An arginine at the start of a short helix is the landmark of this site on methylated-DNA--[protein]-cysteine S-methyltransferase from Marinomonas spartinae, a DNA repair enzyme. Its side chain offers both a positive charge and a long stem to pack against. A script made replacements in a 65-residue minibinder aimed at this surface, and each mutant was compared with the parent, meaning the best design up to that point. All structures and outcomes were computed, and none was confirmed by experiment.

Target: MTIKEEQLFYVIEQTFLGYCLLVASDKGLCNVSFADDMSALQQELRLTMPRAVLKNVGQYKEGSVIEPYSAWFDCLLDYFSEKGNLRDSSIQYLPLDLQGTVFQRQVWQALQTIPYGETQTYSELAERVGRPNAIRAVANACGANRLAVLIPCHRIVRKGGGLGGYRWGIERKKQLLNRELSCV

Starting binder: MKNKEAEEILETFLKENFDGDDPEEDYDKFLVKMKEIMDKIKDAYGISEEELDEIAENFYDKVDQ

Modelled complex:
């Protein structure tokens, strides 16, 4: 039996959060990552998806091959623009290809219920998942998130007011939270 | 197989880097270290990220009781 090659579509674009890597399969968005430079994201793509056939959407002008991926990516890039929609509920309808353990997906689905502009603690998230004693497991699942913003782990903060960690850096977490709080 | 060695390495890391009480303290440092060790294990042993995540979850289930 031959392992079937997975086709993934991607784009790397500059945003107010630095460079952003967007990756999608035929099931939906499977990666949203940030970095300070493009080469770091190119390396991430090669290292984490070594068996996939990778197609850069920016190299295609038109054609059925790039839809719906171009539309999904444009929605996210508009959200990440300096002047993007601060309350854009349309990104919550983007299809997601969640590839994780059963527990991880439970945590990520619970994260999706935290409204724009609100935060919760790791303890509150653990309660929301139905496992109030599993705070470490919940926090680690937050750190395993591969879909920045779409799975809003930036909205989990420490009790007592500290921000806690963020897979893409605490400065980006600050920027996201400040943007959400300044939406008036 | 090499997976057993990868499991022991990750579990040893987790034992050495977990406090018992408050994961919300300094957890961003832990996440950086966790990513580094998982990347090294994936590179050295060719084990999938999903398999490593399952190992970590089993460890957390024992600790978070």

In the starting model, the binder's Phe18, Pro23 and Asp64 gathered around that arginine, the target's Arg136. Binder Glu24 reached the target's Tyr122 and Ser123, while the binder's third helix ran past Thr101, Phe103 and Asn140. Residues numbered 100 or above always belong to the target.

## Positions 34 and 60

M34E/Y60F was predicted to bind more weakly than the starting design. Tyr60 had rested on Ala137 and Asn140, which Met34 only grazed. The replacements removed a hydroxyl and added a charge, but with no reliable pose for the mutant, their effects could not be traced.

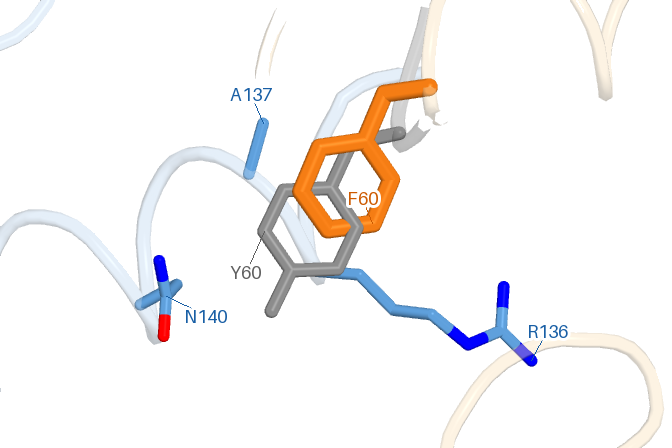
Y60F overlaid on the parent's pose near Arg136, Ala137 and Asn140, with the old side chain gray, the new one orange and target residues blue. Only one of the repeated predictions is pictured each time, with dashes for its possible hydrogen bonds; the text counts only contacts that most of the models share.

## A loop glutamate and the third helix

E24T/E50A/E54D/E57Y was expected to reduce affinity. Glu24 had hydrogen-bonded to Ser123 and the Lys159 backbone, and Glu57 to Thr101, whereas Glu50 and Glu54 hardly reached the target. Losing the two bonded carboxylates was a plausible cause, although the model found no convincing placement.

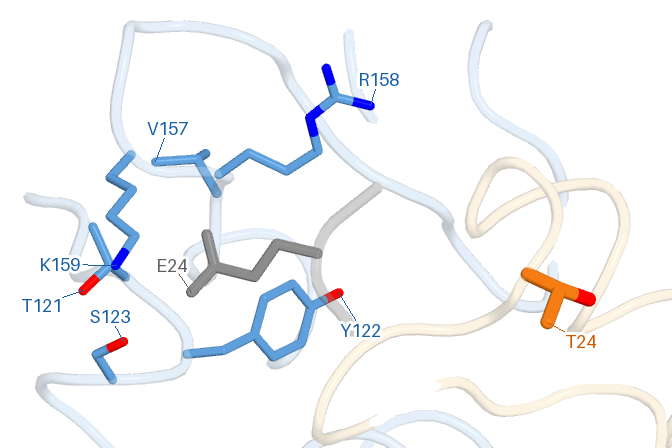
E24T overlaid on the parent's pose beside Tyr122, Ser123 and Lys159.

## Positions 21 and 42

D21Y/K42M was predicted to boost binding greatly, and it became the parent. Asp21 had only brushed Arg136, but Tyr21 packed against it, a pairing that suits an aromatic ring and arginine's flat, charged tip. Met42 made glancing contact with the target's Leu47 and Thr48, and binder Tyr27 and Leu31 gained packing around Gly165 and Tyr166. The contacts pointed toward the tyrosine, though neither replacement was tested alone.

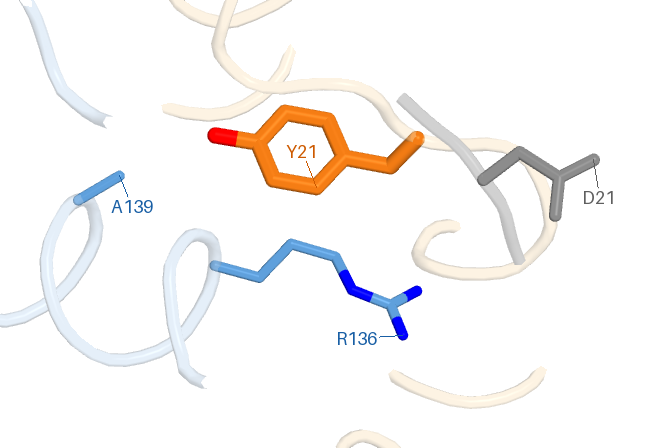
D21Y near Arg136 and Ala139, with the old binder overlaid on the new pose.

## Positions 24 and 60

E24M/Y60R was predicted to be severely damaging, and no trustworthy pose emerged. Methionine could not reproduce the hydrogen bonds of the Glu24 carboxylate. Arginine replaced a tyrosine that had packed on Ala137 and bonded to Asn140, possibly bringing positive charge too near Arg136.

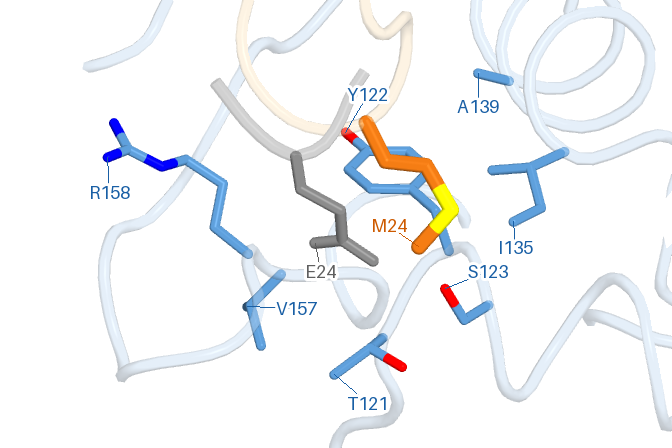
E24M overlaid on the parent's pose near Tyr122, Ser123 and Arg158.

## Two acids and two rings

For E24D/Y27F/E50F/D64E, the prediction was much tighter binding, and all four replacements were carried forward. The shorter Asp24 bonded to the backbones of Tyr122 and Ser123 and to the serine's side chain. The longer Glu64 kept the salt bridge to Arg136 and bonded to the backbone from Ile135 to Ala137. Exposed amide groups at the start of a helix make natural partners for a carboxylate.

Phe27 gave up the tyrosine's hydrogen bonds but stayed against Tyr122, Ala139 and Gly165, while Phe50 extended its position's packing from Gly100 to Thr101. This mutant could not apportion the credit.

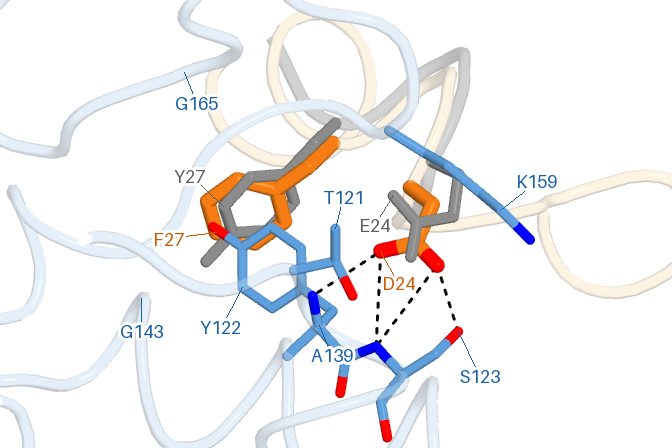
Y27F and E24D among Tyr122, Ser123, Ala139, Lys159 and Gly165.

## Positions 18 and 31

F18D/L31Y was expected to reduce affinity sharply. Asp18 formed a new salt bridge with Arg136, but Tyr31 left the leucine's place on Gly165 and Tyr166 to bond with the Gly143 backbone. Binder Tyr21 also lost a backbone hydrogen bond to Arg136, and Asp61 its salt bridge to Arg131. The new polar contacts apparently did not repay those they displaced.

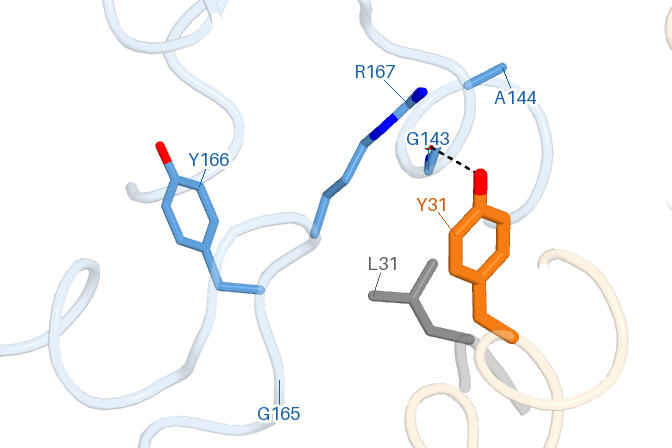
L31Y near Gly143, Gly165 and Tyr166.

## Positions 24, 26, 28 and 64

Far weaker binding was predicted for D24F/D26N/D28S/E64P. Phe24 packed among Tyr122, Ile135, Ala139 and Arg158 but made none of the aspartate's hydrogen bonds, and Pro64 was left skimming Arg136. Ser28 picked up a bond to the Gly164 backbone, while position 26 stayed clear of the target. Removing both backbone-binding acids probably outweighed the added packing.

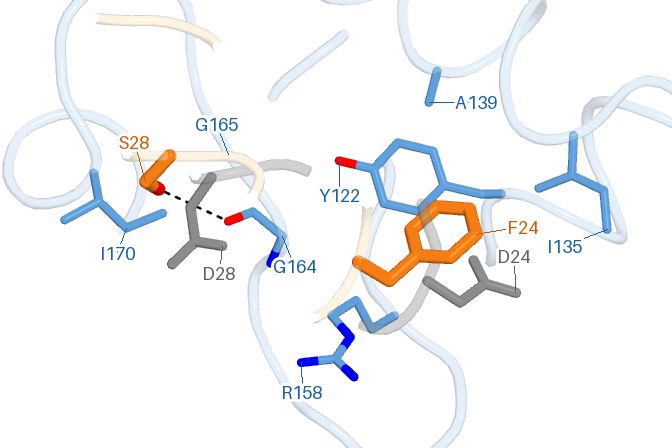
D24F and D28S near Tyr122, Ile135, Arg158 and Gly164.

## The loop proline

P23V was predicted to be tolerated, with essentially no change in binding, and the parent was retained. Valine preserved the proline's contacts with Tyr122, Ile135 and Arg136 but not Ala139, and nearby binder residues traded some contacts for others. A compact nonpolar side chain seemed sufficient here.

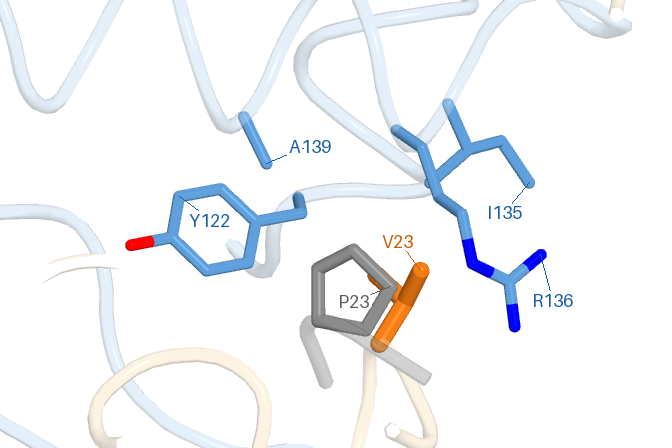
P23V against Tyr122, Ile135, Arg136 and Ala139.

## Positions 25, 50, 57 and 64

E25S/F50Y/E57D/E64D was predicted to diminish binding substantially. Tyr50 and Asp57 kept their predecessors' contacts. Asp64, however, retained only the bond to Ala137, losing the Arg136 salt bridge and the other backbone bonds. Position 25 also lost its hydrogen bond to Arg158, and binder Glu49 its salt bridge to Arg167. Shorter reach at position 64 may have contributed, although aspartate had reached Arg136 in earlier designs.

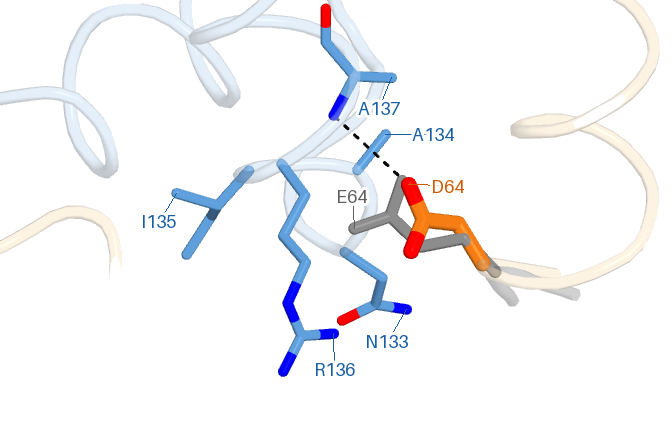
E64D beside the target stretch from Asn133 to Ala137.

## Three aromatics and a serine

M34Y/E57W/E64Y/Q65S was predicted to be highly damaging. Met34 and Gln65 had been marginal to the interface, but Glu57 had bonded to Thr101 and Glu64 had gripped Arg136 and the adjoining backbone. Bulky rings would be poor substitutes for those carboxylates, though the lack of a dependable pose left this unconfirmed.

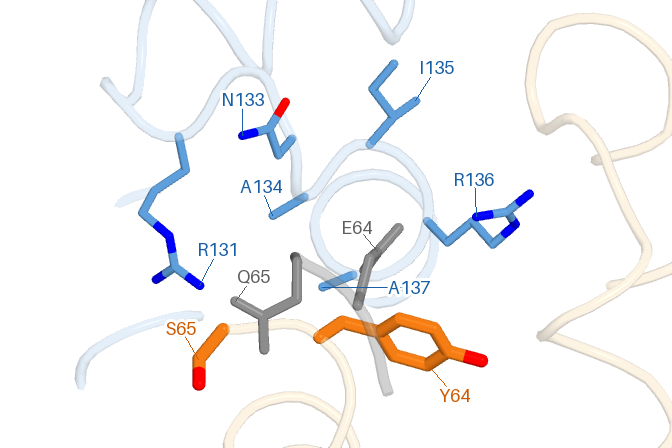
E64Y and Q65S near Asn133, Arg136 and Ala137.

## Positions 24, 25, 54 and 57

A large loss of affinity was expected for D24K/E25Q/E54M/E57D, which could not be placed on the target with confidence. Glu54 had contributed little contact, and Asp57 had previously kept the Thr101 bond. Lys24 was the likeliest problem, since it put a positive hydrogen-bond donor where the target's backbone amides offered donors of their own.

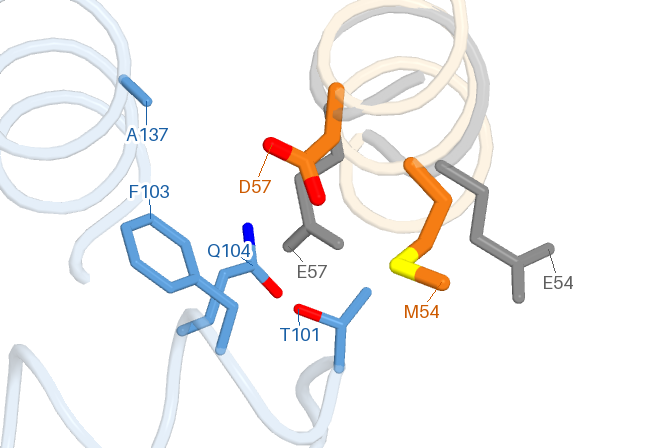
E57D and E54M overlaid on the parent's pose near Thr101, Phe103 and Gln104.

## Position 18

F18R on its own was predicted to bind more weakly. Phe18 had lain against Arg136, whereas Arg18 made only fleeting contact. Exchanging a ring for a like charge presumably cost packing and may have added repulsion.

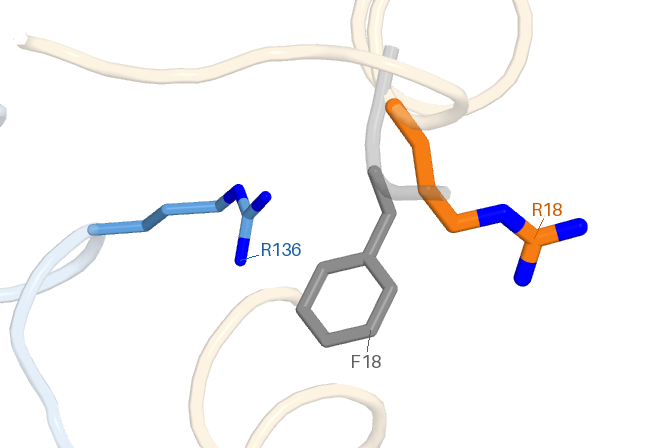
F18R next to Arg136.

## Position 53

D53F was expected to enhance affinity, and this mutant took over as the parent. Asp53, in the third helix, had hydrogen-bonded to Gln104 and formed a salt bridge with Arg146. Phe53 gave up both, settling on Gly143 and Ala144 with a backbone hydrogen bond to Asn140. Glycine and alanine leave a helix surface open enough for a ring to lie close, and covering it was apparently worth more than the polar pairs.

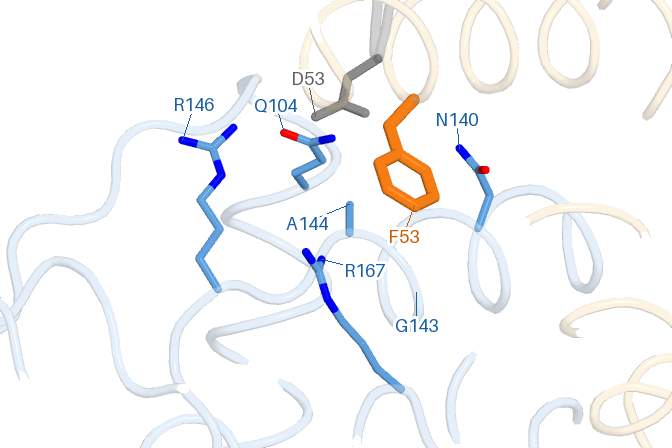
D53F among Gln104, Asn140, Gly143, Ala144 and Arg146.

## Positions 24 and 39

D24E/D39R was predicted to diminish binding. Glu24 kept the bonds to Tyr122 and Ser123 but no longer packed on Ser123 or Lys159. Arg39, like the aspartate before it, had no stable target contact. Elsewhere, binder Lys35 came close to the similarly charged Arg167, and Phe18 lost its backbone bond to Arg136.

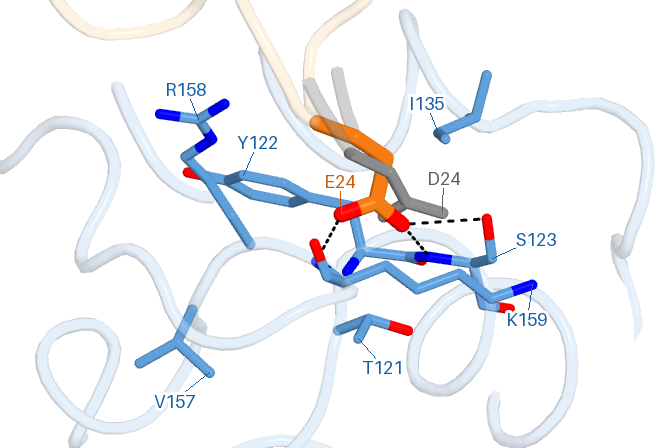
D24E near Tyr122, Ser123, Arg158 and Lys159.

## Four nonpolar exchanges

F18W/L31F/I37L/F50I was expected to reduce affinity. Trp18 held on to Arg136 and Leu37 stayed off the target, but Phe31 moved from Tyr166 to Asn140 and Gly143, and Ile50 touched Gly100 in place of Arg146. The whole binder shifted, and Asp24 lost its bonds to the Tyr122 and Ser123 backbones. Reshaping the nonpolar face may have pulled this anchor out of position.

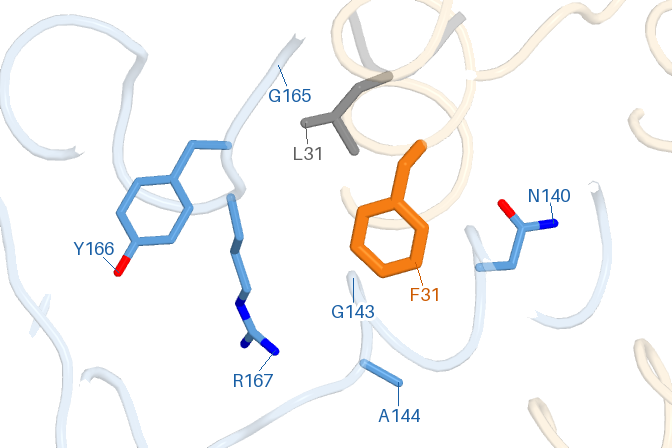
L31F near Asn140, Gly143 and Tyr166.

## Position 24

Weaker binding was predicted for D24E alone. Glutamate again bonded to Tyr122 and Ser123, but the packing on Ser123 and Lys159 and the backbone-to-backbone bond with Lys159 disappeared. So did Phe18's bond to Arg136 and Asp28's contact with Gly164, despite gains at Leu31 and Phe50. Since the charge was unchanged, the extra methylene probably made the loop fit less snugly.

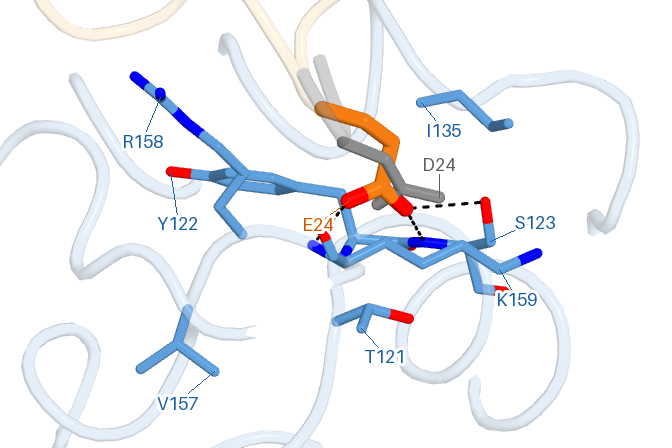
D24E beside Tyr122, Ser123, Arg158 and Lys159.

## What the target wants

The best design carried D21Y/E24D/Y27F/K42M/E50F/D53F/D64E. It had a confidently modelled interface and was predicted to bind far more tightly than the starting design.

Best binder: MKNKEAEEILETFLKENFDGYDPDEDFDKFLVKMKEIMDKIMDAYGISEFELFEIAENFYDKVEQ

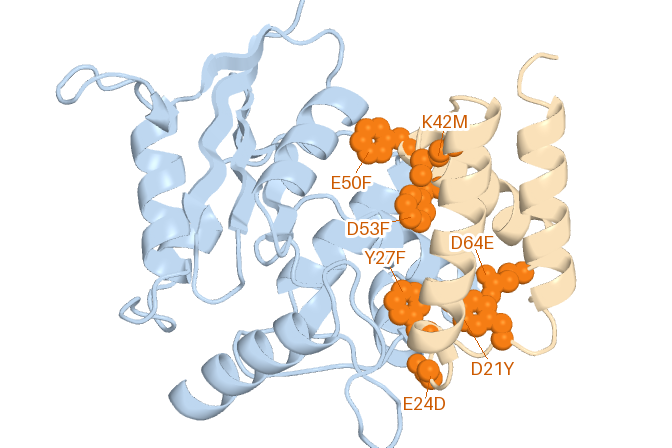
The whole complex, with the target pale blue, the binder pale orange and side chains that differ from the start as orange spheres.

The predictions favored two acidic anchors on the binder: Asp24 against the backbone of Tyr122 and Ser123, and Glu64 against Arg136 and its neighboring backbone. Aspartate beat glutamate in a direct comparison at position 24, while the preference at 64 rested on combined replacements.

Around these anchors, the models favored rings: Phe18 and Tyr21 on Arg136, Phe27 on Tyr122 and Ala139, Tyr60 on Ala137 and Asn140, and Phe53 over Gly143 and Ala144. The gain from Phe53 was the only one produced by a single replacement. Position 23 accepted proline or valine, and the best design kept Leu31 on Tyr166 and Glu57 bonded to Thr101.

The predictions argued against positive charge beside Arg136 and, less directly, against removing either anchoring carboxylate or placing an aromatic residue at position 31. An added salt bridge did not guarantee better predicted binding, and giving one up for a well-seated ring could improve it.